The target is an Asp/Glu racemase from Rhodobacterales, possibly a single domain of it, and the binder is a 74-residue helical miniprotein. Every structure and binding outcome here comes from computation rather than measurement.

Target sequence: MGAVMTVTLLHTAEGHRARFEALRDRIAPGEDLRQEVREDWLERAQAGVTPELDAEIAEAVAAAEGVVICTCTTIGPAAEKAGAIRVDWPMMREAAKIGGPVLLAYGLESTWGPSLALLERALAAEGREAVVHPMPMMRFWPLFEAGETEAFAAVIAGEVRKVIESGREIGCVVLAQVSMAGAAELLGDLSVPVLASPELALRAGLEA

Starting binder: MIEEVKKILKMSDEELIDYYIDFIEKYADKGLDEDEEEIIQFFKTIAYYIAERFDLDLKDPEKFVDKIVKIFRR

In silico complex, binder last:
Amino acid sequence: MGAVMTVTLLHTAEGHRARFEALRDRIAPGEDLRQEVREDWLERAQAGVTPELDAEIAEAVAAAEGVVICTCTTIGPAAEKAGAIRVDWPMMREAAKIGGPVLLAYGLESTWGPSLALLERALAAEGREAVVHPMPMMRFWPLFEAGETEAFAAVIAGEVRKVIESGREIGCVVLAQVSMAGAAELLGDLSVPVLASPELALRAGLEA
Amino acid sequence: MIEEVKKILKMSDEELIDYYIDFIEKYADKGLDEDEEEIIQFFKTIAYYIAERFDLDLKDPEKFVDKIVKIFRR
Repeated sequence: MGAVMTVTLLHTAEGHRARFEALRDRIAPGEDLRQEVREDWLERAQAGVTPELDAEIAEAVAAAEGVVICTCTTIGPAAEKAGAIRVDWPMMREAAKIGGPVLLAYGLESTWGPSLALLERALAAEGREAVVHPMPMMRFWPLFEAGETEAFAAVIAGEVRKVIESGREIGCVVLAQVSMAGAAELLGDLSVPVLASPELALRAGLEA
Repeated sequence: MIEEVKKILKMSDEELIDYYIDFIEKYADKGLDEDEEEIIQFFKTIAYYIAERFDLDLKDPEKFVDKIVKIFRR
């Protein structure tokens, strides 16, 4: 076991709270996990993070106990600047270590830029280049907004399976957002890894 | 229910529609029961998945039913 310390998760979706509680109970029962939700931040960040929002993010990170993990892809760069770990960084490192073409699935247009940049940073850190195939899934986002998270996971999983079973050369699939993580649980039988961020991020935070 | 969704994702078109019809018939035969919310959630998941897979419109139930019937015709 690595060093034990408080981990604070900073979310923009209330629905993530239960996922991370269950995950902590499974992989590190009894560890101090704190969770904060700022639901208005995601909408405010869609056209870019304003100086006002940037300051609010920095204040929340500074006030939080222990290691801070930002679970929102859209505000990830701002949170990292303030000292938080981005939830998707350990996942992107894993993708870079696997190698080969990456199918990068995303559910919001605002996440494409930050997700691609972070993957490119991970590839550079591994001394690699890889073809990145975008897989936009924004048509399904209303399911997540409505709380239909099982349906959201199922339709994403169906689309990913279709692409992989078509025989396209893919080294791994990266599910850019925490909201999509349920799809990975449905795809364990695929011939390529399907990566999600929550478990890798929580383990990294607990080891920090 | 996650294991059942995994199975559904791997089914052929015909297998999936047979499964969905059997599931509907089983639900129609049962009564109300304390697991009703979980069953309803699973129905929604399957319905959304089937609608996406077969390019169906859940808001037009007659077209939805018509397409399902055509899939079962032999």

The binder rests on two helices. From helix 1, I2, V5, K6 and L9 gather around the target's L186, while K10 meets R161. From helix 3, Q41, K44, T45, Y48 and E52 lie across a patch that includes the target's F140, L143, E148, A151 and V155. Below, substituted residues are always the binder's, and the residues they touch are the target's. Each mutant is built on the current lead and compared with it, beginning with this design.

Which way does predicted binding move with K6R, K10E and Q41I? K6 leans on L186, K10 on R161, and Q41 hydrogen-bonds to E148 beside E150.

Result: Sharply downward, with no reliable pose. Isoleucine cannot make glutamine's hydrogen bond, but the three effects cannot be separated.

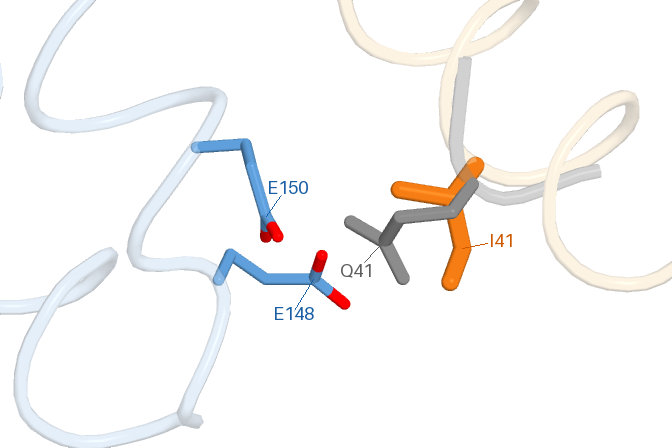
Q41I near E148 and E150, overlaid on the earlier pose, with the old side chain gray, the new one orange and target residues blue. Dashes in these pictures mark polar contacts in a single prediction; only those that persist from model to model count as bonds in the text.

Are K6R, K10Q and E52K a good idea? Alongside the same two lysines, this changes E52, which pairs with R139 and touches F140 and V155, but sits near the like-charged E159.

Result: A bad idea; predicted binding plunges and the placement is uncertain. Lysine at 52 may simply trade repulsion from E159 for repulsion from R139.

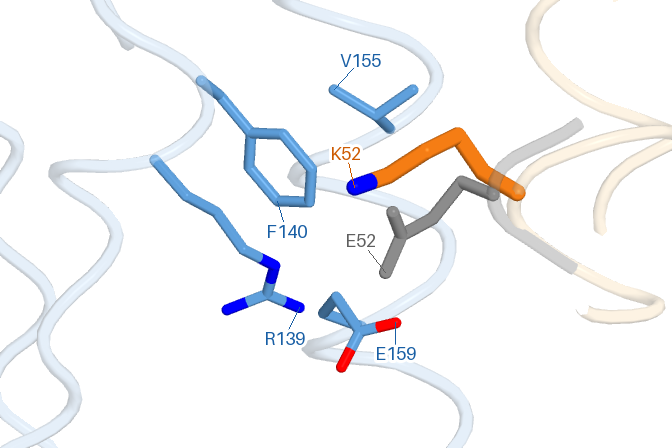
E52K overlaid on the earlier pose, with R139, F140, V155 and E159.

Consider K6F, L9V and Q41Y, replacing two contacts with L186 and the hydrogen bond to E148. Do they raise, lower or preserve predicted binding?

Result: They lower it greatly, and the binder docks differently. F6 now meets P142 and L143, V9 meets E148, and Y41 hydrogen-bonds to E165. These contacts apparently fail to replace the original fit.

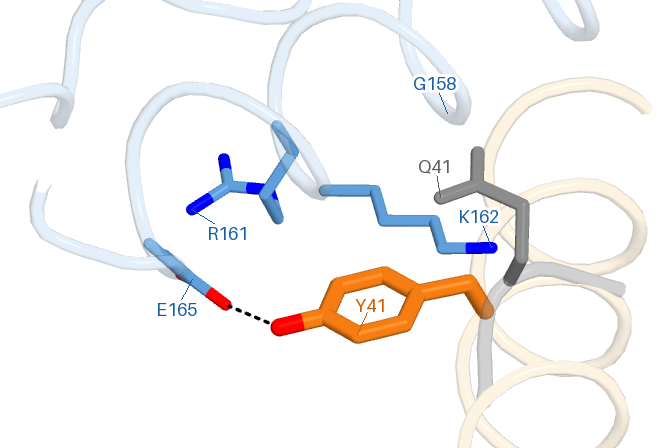
Q41Y with G158, R161, K162 and E165, the old binder overlaid on the new pose.

Do I2M, L9M and E52L sacrifice predicted strength? I2 touches E185 and L186, L9 touches L186, and E52 bridges to R139.

Result: Yes, a great deal, and no convincing pose emerges. All three newcomers are hydrophobic, so greasiness alone seems insufficient here.

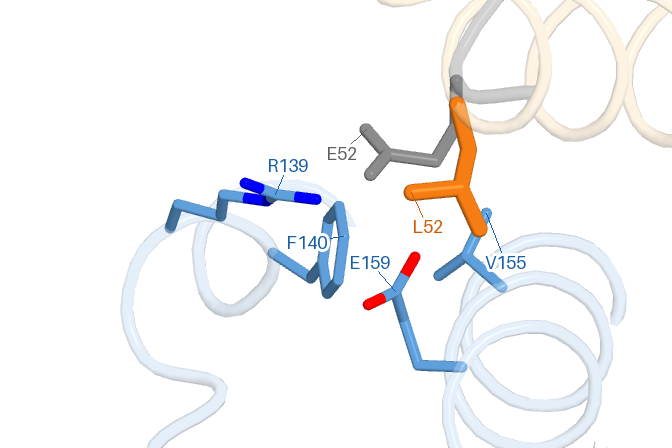
E52L beside R139, F140, V155 and E159.

Is the V5A, Y49I, E52I mutant worth making for tighter binding? V5 rests on L186, Y49 grazes A154, V155 and G158, and E52 lies against F140 and V155.

Result: No, it is predicted to bind far worse, without a dependable pose. Alanine may leave L186 less covered, though either isoleucine could also contribute.

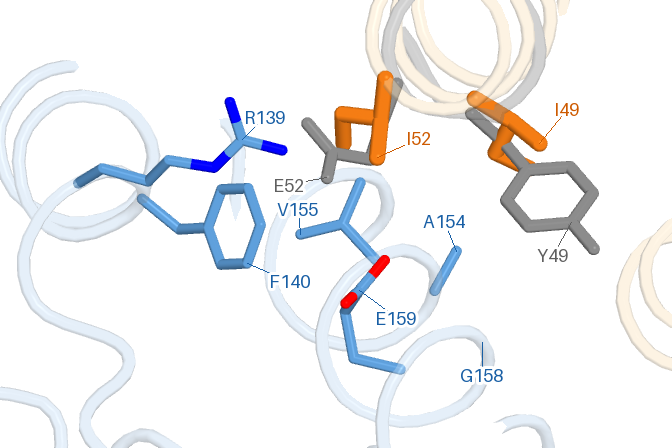
E52I and Y49I with R139, F140, A154, V155, G158 and E159.

Where does K6E, L9E, Y48N land relative to the current lead? K6 and L9 flank L186, and Y48 spreads over L143, E148 and A151.

Result: Far below it in predicted binding, with no settled placement. Two acids beside a leucine, plus the loss of a broad ring, plausibly strip packing from both helices.

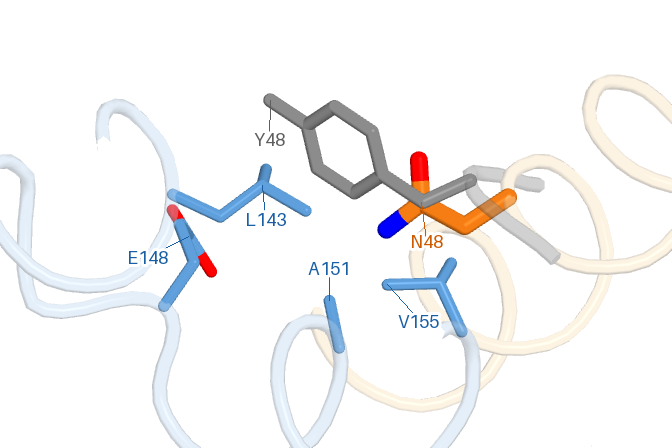
Y48N overlaid on the earlier pose, with L143, E148, A151 and V155.

Which direction do I2H, T45S and Y49R take predicted binding? I2 lies against E185 and L186, T45 against A151, and Y49 brushes the surface around V155.

Result: Steeply downward, and the pose is unresolved. Serine lacks threonine's methyl group, and arginine may suit this nonpolar patch poorly.

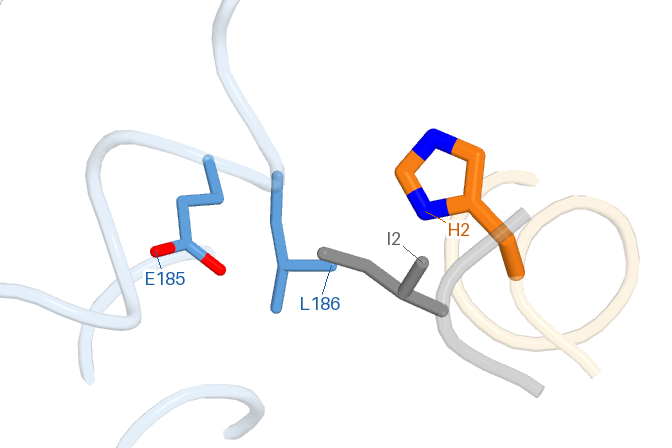
I2H beside E185 and L186.

How about Q41D, T45D and E52S: good idea or bad? The original residues engage E148, A151 and R139, respectively.

Result: Bad; modelled binding falls a long way, with no trustworthy pose. The aspartates would face a stretch already carrying E148 and E150, making repulsion a reasonable suspect.

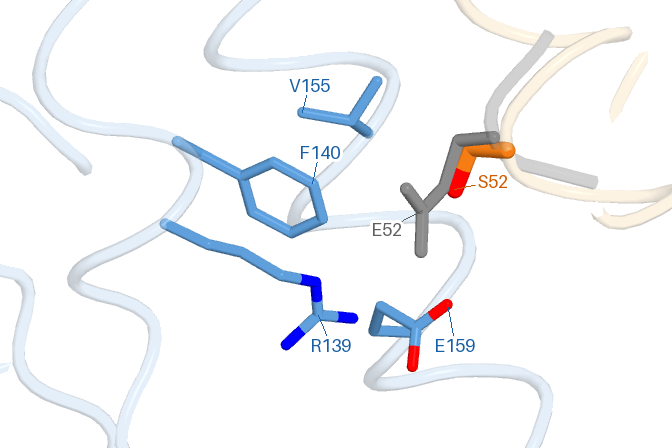
E52S overlaid on the earlier pose, with R139, F140, V155 and E159.

Take L9D, Y48E and E52K, at the positions touching L186, L143 and F140. Is predicted binding raised, lowered or preserved?

Result: Lowered heavily, and the binder finds no clear seat. Burying charges against hydrophobic side chains costs them their water, which probably matters here.

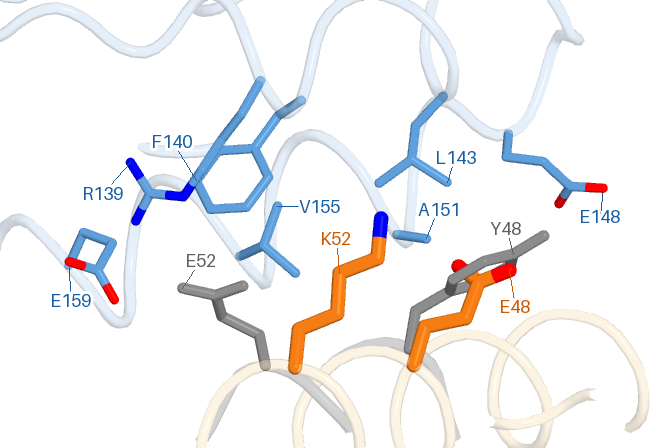
E52K and Y48E overlaid on the earlier pose, with R139, F140, L143, E148, A151, V155 and E159.

Do L9A, Y48A and E52K give up predicted strength? The same contacts are in play, now with alanine at 9 and 48.

Result: Yes, much of it, again without a firm pose. The added acids thus seem not to be the whole story of the previous mutant; lost bulk or the shared K52 could explain both.

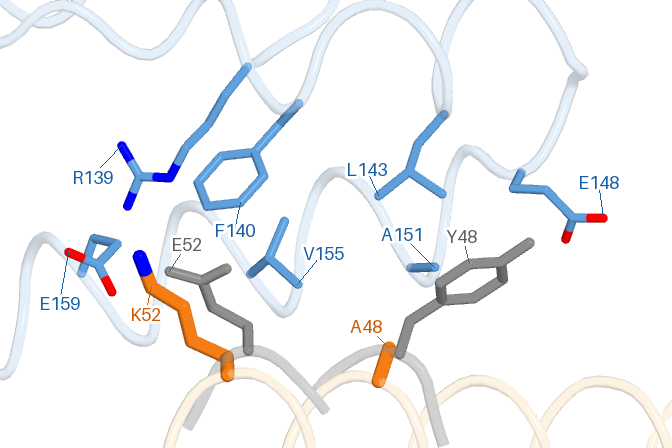
E52K and Y48A overlaid on the earlier pose, with R139, F140, L143, E148, A151, V155 and E159.

Would K6M, K10E and E52V be worth synthesizing? K6 touches L186, K10 touches R161, and E52 sits between R139 and E159.

Result: No, predicted binding is far weaker. M6 reaches L186 and D189, while V52 keeps F140 and V155 but gives up the R139 salt bridge. E10 pairs with R161 yet approaches the acidic D189. That repulsion may contribute, as may the loss of L9's contact with L186 and Q41's hydrogen bond.

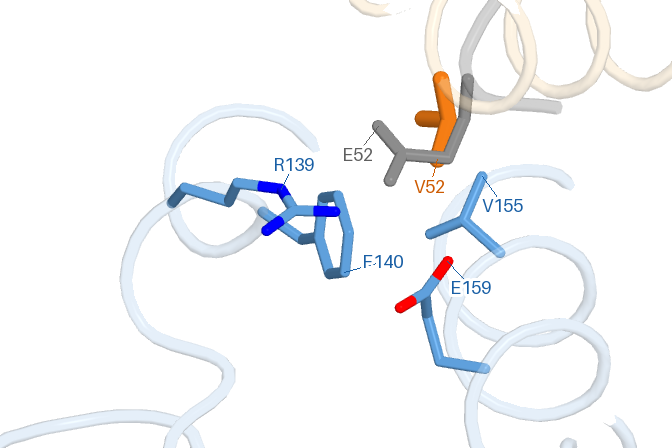
E52V beside R139, F140, V155 and E159.

Where does I2K, Y49V, E52V stand against the current lead? I2 contacts E185 and L186, Y49 skims A154, V155 and G158, and E52 pairs with R139.

Result: Above it in predicted binding, so all three substitutions carry forward. K2 forms a salt bridge with E185, V49 lightly touches A154 and V155, and V52 rests on F140 and V155. The new charge pair and relief from E159 may outweigh losing the R139 bridge and Q41's hydrogen bond. Since E52V also appeared in the previous mutant, its company evidently matters.

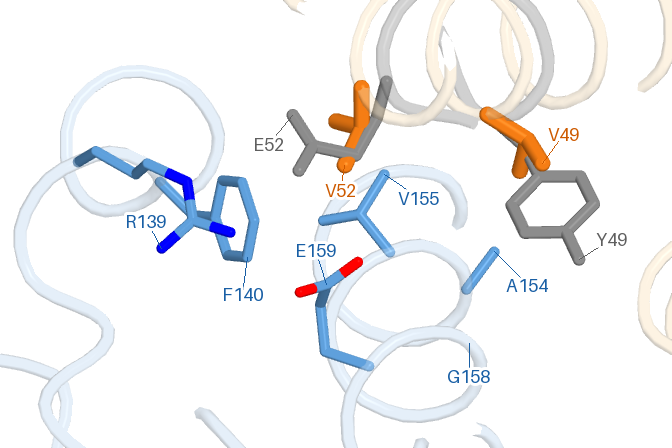
E52V and Y49V with R139, F140, A154, V155, G158 and E159.

Which way does predicted binding go with V5I, P61T and E62K? V5 sits on L186, while P61 and E62, in helix 4, make no lasting target contact.

Result: Upward, and this mutant becomes the current lead. I5 stays on L186, V52 gains contact with E159, and Y48 loses E148. Isoleucine's extra carbon may fill the space better, but T61 and K62, still without steady contacts, could help indirectly.

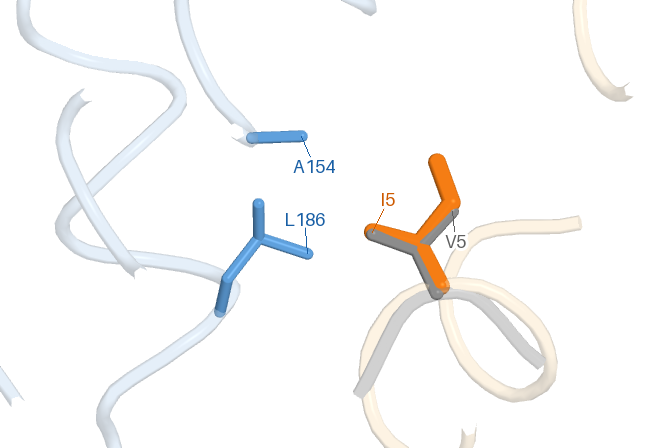
V5I beside A154 and L186.

Are L9A, K44F and Y48W a good move? L9 covers L186, K44 forms a salt bridge with E148, and Y48 covers L143 and A151.

Result: A bad one; predicted binding drops steeply. W48 keeps those contacts and hydrogen-bonds to E148, as Q41 does once more. But A9 touches A154 instead of L186, and F44 has no stable partner. The hydrogen bonds seem not to repay the lost packing and charge pair.

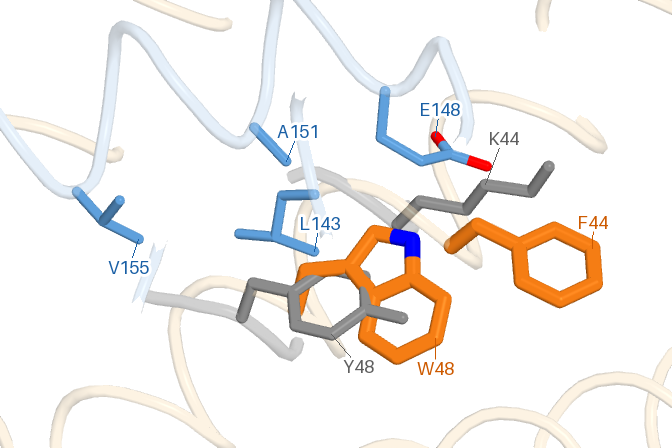
Y48W and K44F with L143, E148, A151 and V155.

Consider K6Y, K10D and Y48L. In the current lead, K6 touches L186, K10 touches R161 and pairs with D189, and Y48 lies on L143 and A151. What happens to predicted binding?

Result: It is lowered greatly, and the pose shifts. Y6 meets G158, R161 and K162, D10 pairs with K162, and L48 touches L143 and E148. I5 and L9 both leave L186, suggesting that helix 1 has slipped off its anchor.

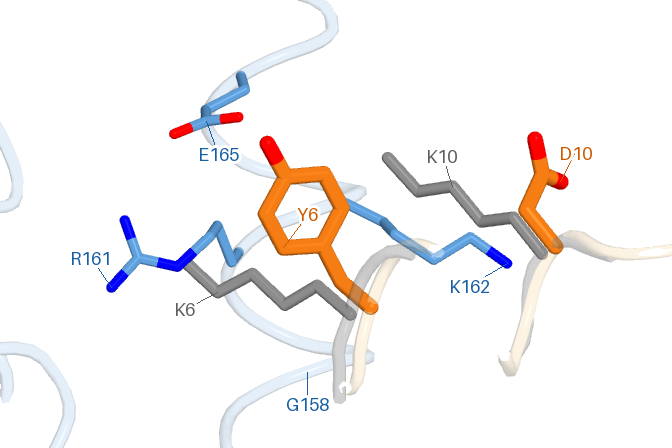
K6Y and K10D with G158, R161, K162 and E165, the old binder overlaid on the new pose.

Do K2R, K10P and Y48H cost predicted strength? K2 pairs with E185, K10 with D189, and Y48 rests on L143 and A151.

Result: Yes, modelled binding weakens. R2 keeps the salt bridge and adds L186, and H48 retains tyrosine's partners. P10 only grazes R161 and loses D189. Proline can also disrupt a helix, making it the likeliest cause, though it is not tested alone.

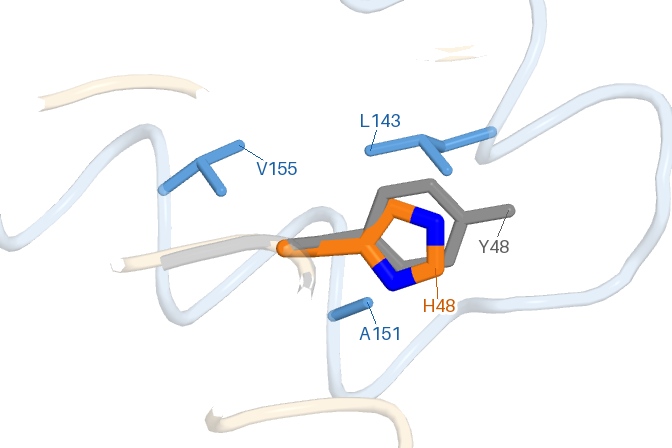
Y48H beside L143, A151 and V155.

The best design overall carries I2K, V5I, Y49V, E52V, P61T and E62K. It is predicted to bind far better than the start, with a confidently modelled interface.

Final binder: MKEEIKKILKMSDEELIDYYIDFIEKYADKGLDEDEEEIIQFFKTIAYVIAVRFDLDLKDTKKFVDKIVKIFRR

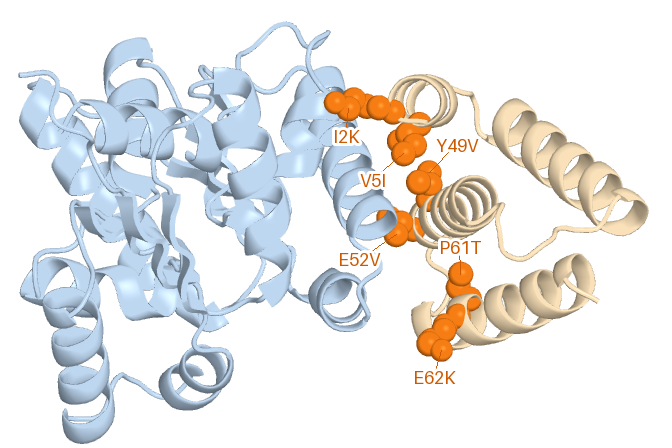
The final complex, target pale blue and binder pale orange, with side chains that differ from the start as orange spheres.

So what does this target want? The predictions favor two areas of nonpolar packing edged with positive charge. On binder helix 1, I5, L9 and the stem of K6 surround the target's L186, while lysines at 2 and 10 pair with E185 and D189. On helix 3, they favor T45 and the Y48 ring over the target's A151, with that ring also covering L143, compact valines at 49 and 52 against A154, F140 and V155, and K44 paired with E148.

The predictions discourage shrinking or charging binder position 9, replacing Y48 or K6, putting acids at 10, 41 or 45, and placing lysine at 52 or proline at 10. Because substitutions always came in threes, these preferences describe combinations, and no single change can claim the credit or the blame.